The target is a bacterial protein containing a flavodoxin domain.

Target sequence: MKENKILVTYATMSGSSQEIAEFVLTELQQQSYAAEIQPCRMVKNLNAFSAVVLGTPLYMFHLHKDALRFLSRHQKALRAMPVALFAGGLYVSNTEEDRQEVQRQMTAELAKFPWLTPSSLLLVGGRFDPDLLRFPYNLIPALKQSEPSDLRDWNAIRDWAHSLPSLFATQTESPVAHARREA

We begin with a 64-residue minibinder built from three helices.

Starting sequence: PDIKDVLSGKFKSKEAEEFAYAVSNPQMWYEEYIDDEDGDPEIEREFEEAYKRFLKYLDWYEKQ

Predicted complex (target, then binder):
């Protein structure tokens, strides 16, 4: 039987998505699932993995370029396994208007990858901390002067992480085998 | 306009969209540039172009 190892991979601008990815990894490992974490730009191939969790900012109308490159570069392998996605921004409001805008931006970005149907998608609030800005964002005075915030819902992230292994197990079957079982 | 509103898409203009795009790119190209063991001129050029666009639209934003 093929090893059921989950890759947790992430792109990040200020560390928020990395912290979420690390939390997801810890939750999977605490439930005794084999999982490993790598930044998107460091992933060479997916040969050791049966499923992927991809975390990325959705910010400034786009997913992070490292996440987009990861999807393009590993398309063949990703088509053959379940992929769960979480995304969040530097700024997320609780208003319905803002939630709808984030959803619209996500839909538009994913349209670039018509071959991808995420097994699960979580849209989360982000952490903004002006003291953690990385180059070149630390050169933008307006960001450095902005109030910090943290809108990440860790209970939602935990529940989402716990939902993934059973979902992945169902989707690793071949489409033909799955269709016969459902008929 | 508030920087977070511009970067999140609440303040719509062509310049705001270009600024948001320009802000998102230079970190990726910088990290690729410092990891480029072969000294690929295309990677260096892409980083320089991304950073120049970032500086251009940062200047635009600061004048609003």
């Amino acid at each position: 039987m093929k090893e059921n190892k989950i890759l947790v991979t992430y792109a990040t601008m200020s560390g928020s998505s990395q912290e979420i990815a690390e939390f997801v990894l810890t939750e999977l490992q605490q439930q005794s699932y084999a999982a490993e974490i790598q930044p998107c730009r460091m992933v060479k191939n997916l040969n050791a993995f049966s499923a992927v969790v991809l975390g990325t900012p959705l910010y400034m109308f786009h997913l992070h370029k490292d996440a987009l490159r990861f999807l393009s570069r590993h398309q063949k392998a990703l088509r053959a396994m379940p992929v769960a996605l979480f995304a969040g921004g530097l700024y997320v409001s609780n208003t319905e208007e803002d939630r709808q805008e984030v959803q619209r931006q996500m839909t538009a970005e994913l349209a670039k990858f018509p071959w991808l149907t995420p097994s699960s998608l979580l849209l989360v609030g982000g952490r903004f901390d002006p003291d953690l800005l990385r180059f070149p964002y630390n050169l933008i005075p307006a960001l450095k002067q902005s109030e910090p915030s943290d809108l990440r819902d860790w209970n939602a992230i935990r529940d989402w992480a716990h939902s993934l292994p059973s979902l992945f197990a169902t989707q690793t079957e071949s489409p033909v085998a799955h269709a016969r079982r459902e008929a | 306009p508030d920087i977070k509103d511009v970067l999140s898409g609440k303040f719509k203009s062509k310049e705001a969209e270009e600024f948001a795009y320009a802000v998102s790119n230079p970190q990726m190209w910088y990290e690729e540039y410092i990891d480029d063991e072969d000294g690929d001129p295309e990677i260096e050029r892409e980083f320089e172009e991304a950073y120049k666009r970032f500086l251009k639209y940062l200047d635009w934003y600061e004048k609003q």

The site on the target spans loops and helices. It has a hydrophobic stretch, F135, P136, Y137, L139, I140, A142 and L143, along with M60, F61, Y91 and F128. Charged residues include K65, R69 and D98.

Nothing here has been made or tested in a laboratory: every structure and every outcome is computed. Each round places mutations on the best binder so far, the template, and compares the two.

## Round 1: helices 1 and 2

With I3L and E32D, predicted binding is weaker. In the template, binder I3 rests against target I140, A142 and L143, while E32 forms a salt bridge with target R69. The variant has no reliable pose. Moving a branch point or shortening an acid could spoil either fit, but we cannot tell which matters. The template stays.

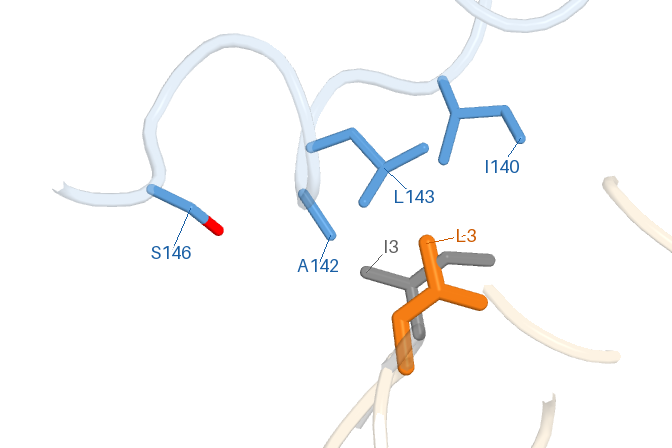
I3L beside target I140, A142 and L143, with the old side chain gray, the new one orange and target residues blue. These views use one predicted model apiece and draw its polar contacts as dashes; a bond that most other predictions lack is treated as absent in the text.

## Round 2: a pair of tyrosines

Y30Q with Y61L scores far below the template. Binder Y30 lies against target F135, and Y61 against A142. Both rings are lost, and the model can no longer place the binder confidently. Broad aromatic faces may suit these nonpolar spots, though neither mutation is tested alone.

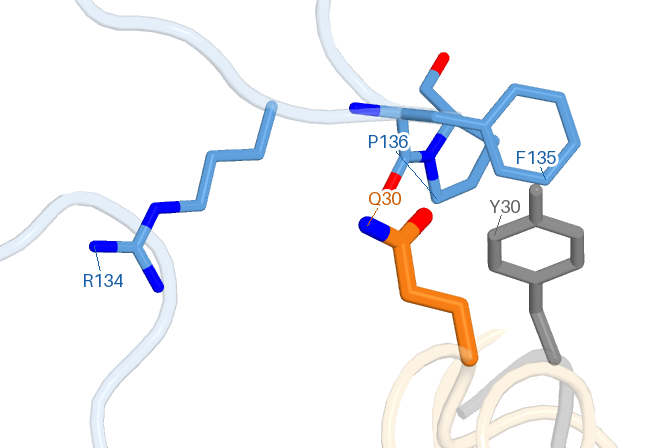
Y30Q, laid onto the earlier design's pose, near target R134, F135 and P136.

## Round 3: positions 27 and 51

Q27H and Y51F come out ahead in the prediction, and both enter the template. Binder Q27 touched target Y137, whereas H27 has no consistent partner in this model. On helix 3, F51 meets target F135 and L139 just as the tyrosine did. Shedding a hydroxyl may suit those greasy neighbours, but the contacts do not explain the gain.

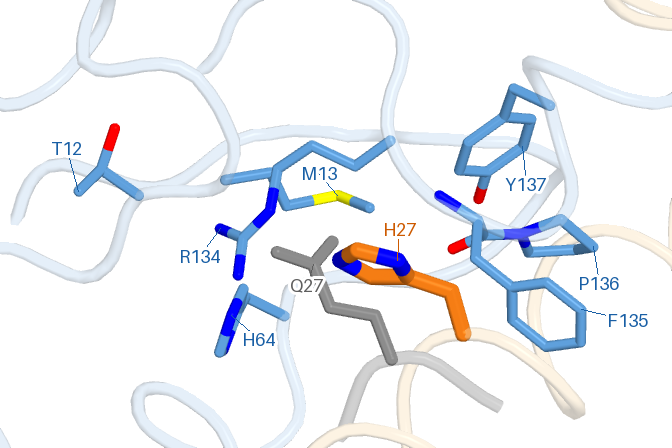
Q27H with target M13, F135, P136 and Y137.

## Round 4: positions 20 and 54

Together, A20V and F54Y are predicted to diminish binding sharply. The small binder A20 sits against target M60 and F61, and F54 nestles among P136, L139 and I140. No trustworthy pose emerges. Valine might crowd the first spot, or tyrosine might bury a hydroxyl without a partner in the second. We keep the template.

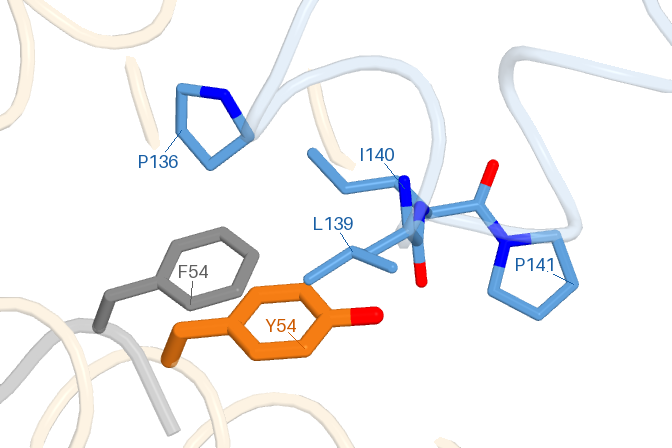
F54Y, laid onto the earlier design's pose, among target P136, L139 and I140.

## Round 5: across the three helices

K4V, A20Y and F54Y are predicted to be very harmful, again leaving the pose uncertain. In the template, binder K4 touches target V92 and F128 and hydrogen-bonds to the backbone of E147, which a valine side chain cannot do. F54Y is shared with the previous round, so it is a suspect, but position 20 changes both times too.

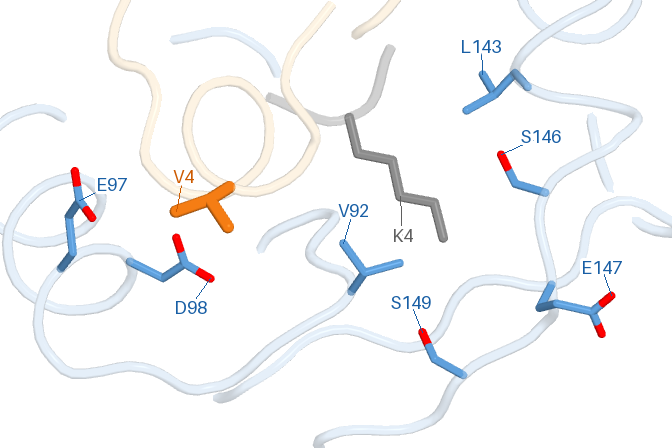
K4V, laid onto the earlier design's pose, near target V92, L143, S146 and E147.

## Round 6: a pair of glutamates

For E31L with E62K, predicted binding is much weaker, and the binder's placement is unresolved. Binder E31 pairs with target R134 in this template, while E62 only grazes P141. Leucine cannot form a salt bridge, which is a plausible cost, although the charge reversal at 62 may also contribute.

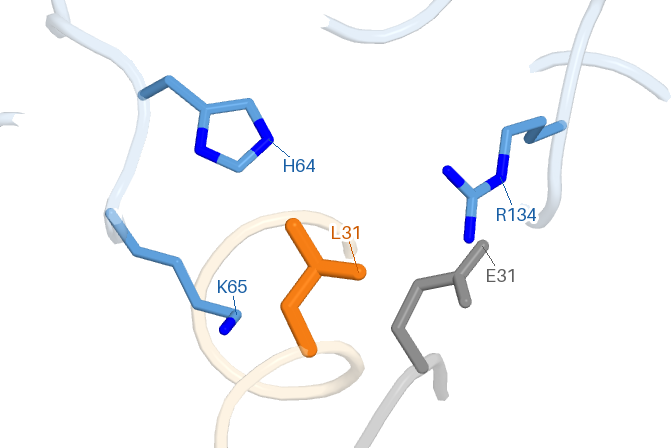
E31L near target H64, K65 and R134.

## Round 7: positions 4, 26 and 31

K4F, P26L and E31D are predicted to boost binding, and all three are carried forward. Binder F4 gives up the lysine's hydrogen bond and settles against target L90, F128, L143 and S146. Where P26 had no stable contact, L26 reaches F135 and P136. The shorter acid at 31 switches its salt bridge from R134 to K65.

Elsewhere, binder H27 gains a hydrogen bond to target Y137, and E62 meets P141. Better nonpolar coverage is a reasonable explanation, but the credit belongs to the set.

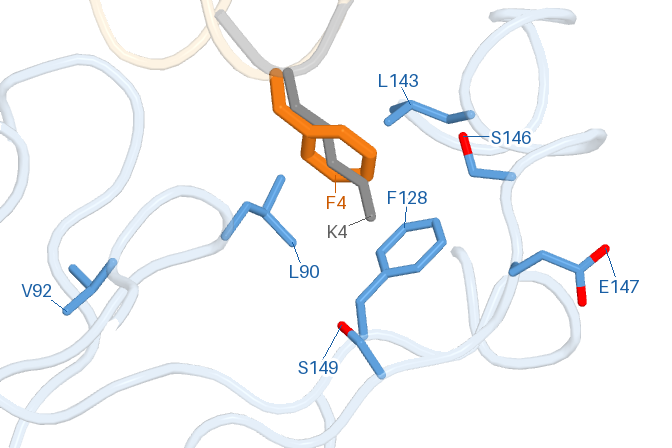
K4F among target L90, F128, L143 and S146.

## Round 8: positions 21 and 58

Y21K and L58H are predicted to be harmless, but bring no gain, so the template stands. Binder position 21 has no regular partner either way, and H58 takes over the leucine's contact with target I140. A few contacts slip elsewhere, including binder F54 with target P136, at no evident cost.

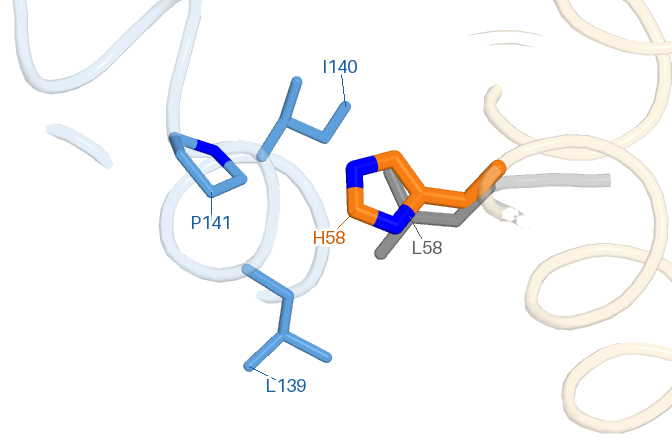
L58H beside target L139, I140 and P141.

## Round 9: positions 4, 7 and 27

The combination of F4S, L7Y and H27F falls far behind in the prediction. Binder S4 loses the packing that phenylalanine supplied. Y7 keeps target L143 and adds M60 and Y137, while F27 retains the histidine's neighbours but cannot hydrogen-bond to Y137.

Binder I3 and L58 both leave target I140, and a new salt bridge from binder K10 to target E97 does not compensate. Lost packing, the missing hydrogen bond or crowding at 7 could each be responsible.

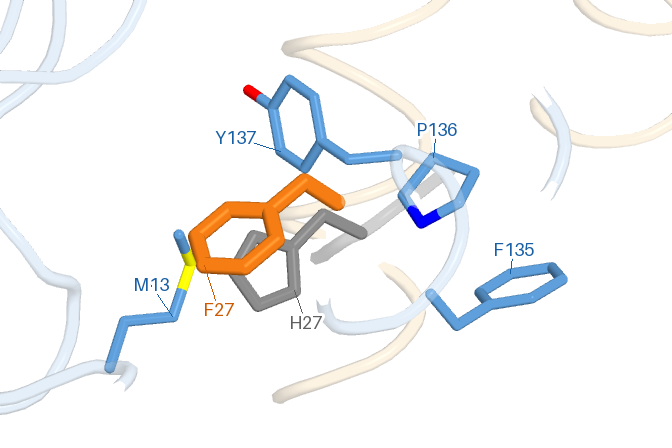
H27F with target M13, F135, P136 and Y137.

## Round 10: along helix 2

F19L with S24L scores level with the template and is set aside. Binder position 19 lets go of target I140. Position 24 moves from target M60 to Y59, while binder A20 closes on M60. The contacts seem to be redistributed with little net effect.

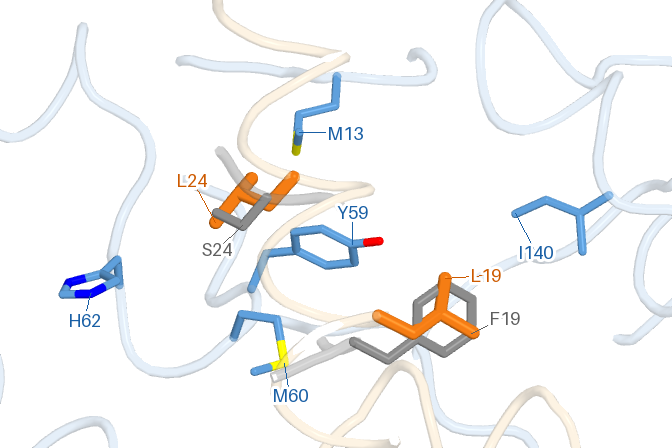
S24L and F19L near target Y59, M60, H62 and I140.

## Round 11: two small residues

G9A and A20R leave predicted binding about the same. Binder loop position 9 only brushes the target, before and after. R20 lies against target F61, which the alanine merely skimmed, and binder V23 loses target I140. So position 20 can accept a long, flexible side chain, and size alone is unlikely to explain rounds 4 and 5. Neither mutation is kept.

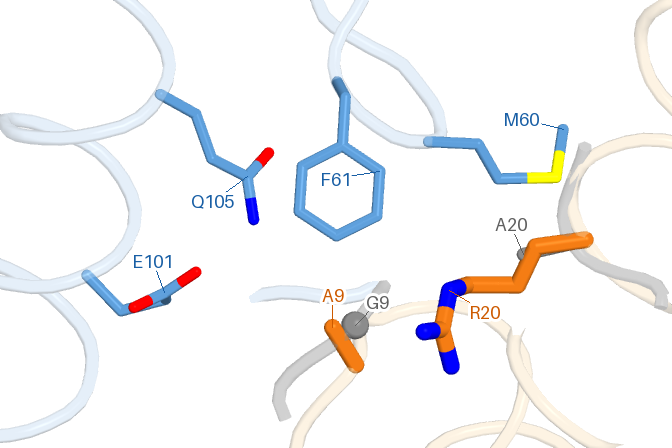
G9A and A20R near target M60, F61, E101 and Q105.

## Round 12: positions 8 and 23

S8M and V23T make little difference to the prediction. Binder M8 still touches target Y91, but the backbone hydrogen bond to Q105 disappears. T23, similar to valine in shape but more polar, keeps target Y137 and trades I140 for M60. We continue with the same template.

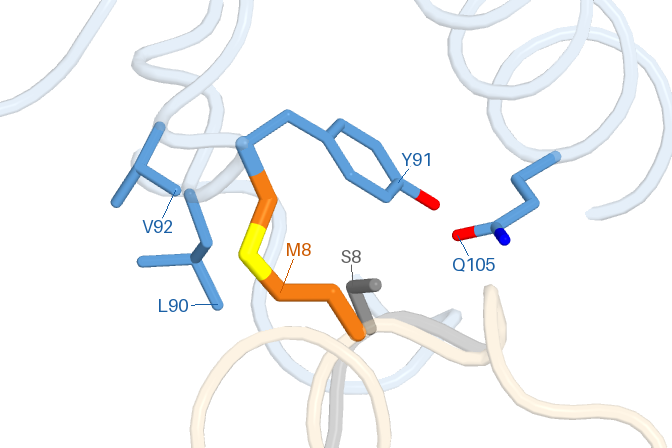
S8M near target L90, Y91, V92 and Q105.

## Round 13: both ends of helix 2

With F19W and D35T, the prediction is essentially unchanged, and the template holds. The larger ring at binder 19 still meets target I140, and T35 only grazes K65 and R69. Binder V23 and S24 gain contacts with target M60, while L58 and Y61 lose theirs with I140 and A142, so the changes may cancel.

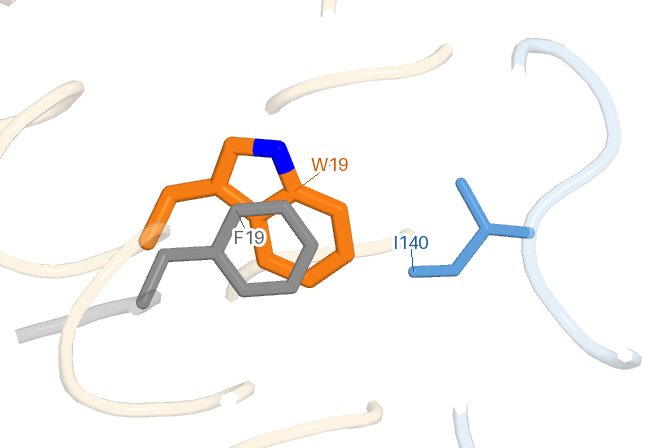
F19W beside target I140.

## Round 14: positions 4, 21 and 58

F4Q, Y21L and L58R are predicted to be harmless together, though not helpful enough to keep. Binder Q4 exchanges the phenylalanine's contacts for target Y91. L21 finds target F61, and R58 swaps packing on I140 for a hydrogen bond to the backbone of L139. Those contacts may offset a loss at 4, but the ring is evidently dispensable in this combination.

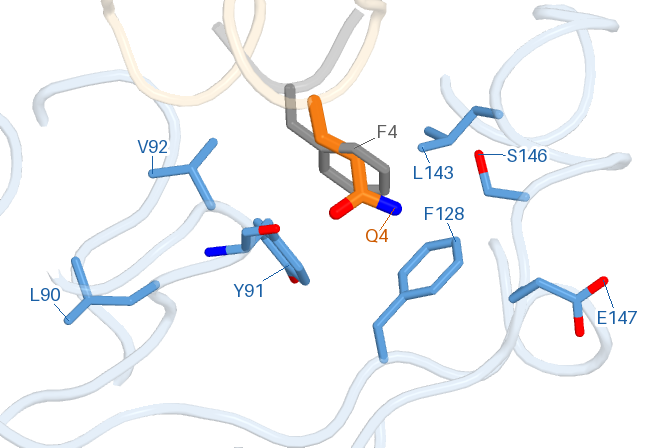
F4Q near target Y91, F128, L143 and S146.

## Round 15: positions 19 and 21

F19P with Y21E scores below the template. Binder P19 loses target I140, and E21 hardly reaches F61. Leucine at 19 also lost I140 without an overall penalty, so a likelier cause is proline disturbing helix 2, though the glutamate cannot be excluded. A new salt bridge from binder D35 to target R69 does not rescue the variant.

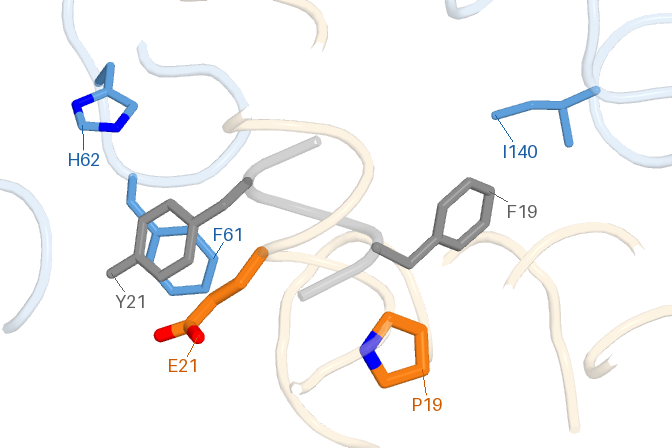
Y21E and F19P near target F61, H62 and I140.

## Round 16: positions 6 and 42

Predicted binding is stronger with V6I and E42K, and this becomes the template. Neither binder position has a lasting target contact, before or after. Elsewhere, binder F11 meets target F61, S24 hydrogen-bonds to the backbone of M60, and D35 pairs with R69. The effect may be indirect, through internal packing or overall charge. The S24 and D35 contacts also appeared in round 15, so they cannot be the whole explanation.

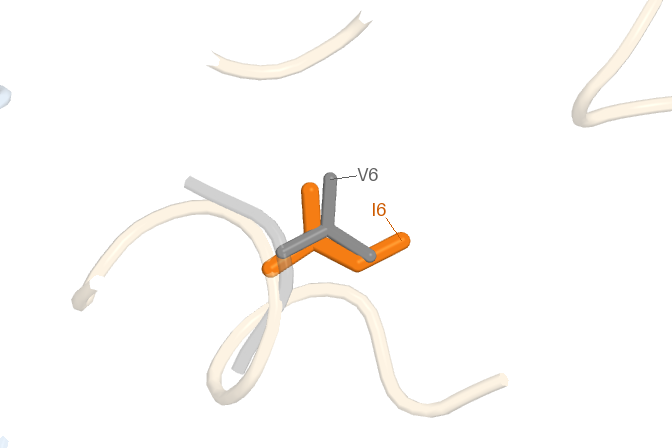
V6I, with no target residue close enough to be drawn.

## Round 17: positions 7 and 54

L7W and F54R are predicted to diminish binding severely, leaving no dependable pose. Binder L7 fits against target M60 and L143, where tryptophan may be too bulky. F54R brings a charge to the hydrophobic patch of target P136, L139 and I140. Both positions have changed only in poorly scoring variants, though never alone.

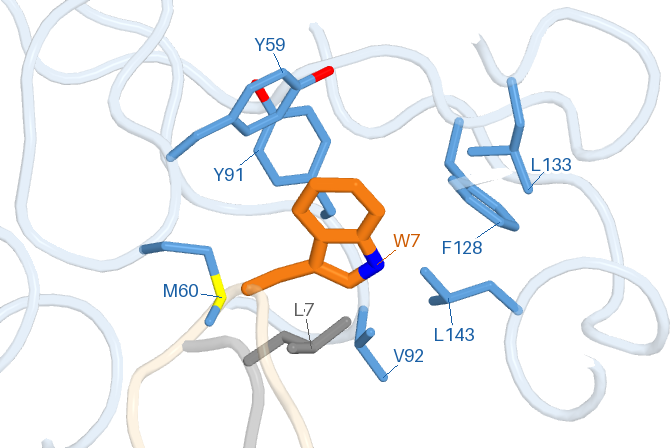
L7W near target M60, Y91, F128 and L143.

## Round 18: positions 8, 23 and 31

S8M, V23T and D31E come out far behind in the prediction. Binder position 8 loses its backbone hydrogen bond to target Q105, and T23 keeps only Y137. E31 leaves target K65 for a salt bridge with R41. The pose shifts, pulling binder I3 off target I140 and A142, and F4 off F128.

Because S8M and V23T were neutral in round 12, the longer acid is the leading suspect. The template has changed since then, however, so the mutation is not cleanly isolated.

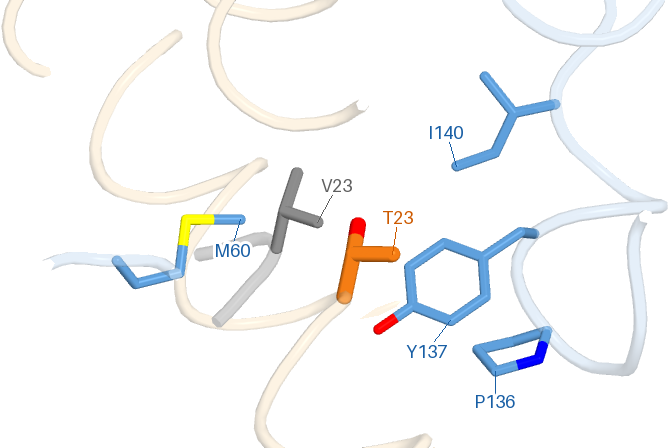
V23T with target M60, P136, Y137 and I140.

## What this target wants

The best design is the template from round 16, carrying K4F, V6I, P26L, Q27H, E31D, E42K and Y51F. It scores far above the starting binder, and its interface is modelled with confidence.

Final sequence: PDIFDILSGKFKSKEAEEFAYAVSNLHMWYDEYIDDEDGDPKIEREFEEAFKRFLKYLDWYEKQ

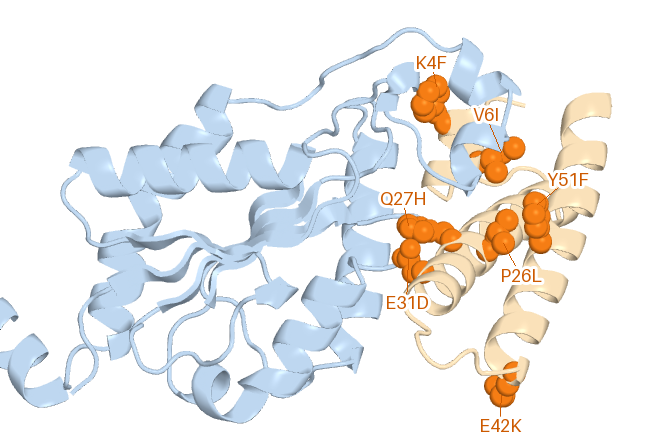
The final complex, with the target pale blue, the binder pale orange and side chains that differ from the start as orange spheres.

The predictions favor broad nonpolar coverage of the target's stretch from F135 to L143. Binder L26, Y30, F47 and F51 surround target F135, while F54 covers P136, L139 and I140. Aliphatic side chains at binder 3, 7 and 23 and aromatic ones at 4 and 61 extend that surface toward target M60, F128 and A142.

They also favor well-placed polar groups: binder H27 at target Y137, a short acid at 31 beside K65, and acids at 32 and 35 facing R69. Binder positions 8, 19, 20, 21 and 58 tolerate some substitutions, depending on the accompanying mutations.

With the caution that every mutation came in company, the predictions argue against a hydroxyl or charge at 54, large rings at 7, proline at 19, and removing the tyrosines at 30 and 61 together. At 31, they favor keeping the aspartate that faces target K65.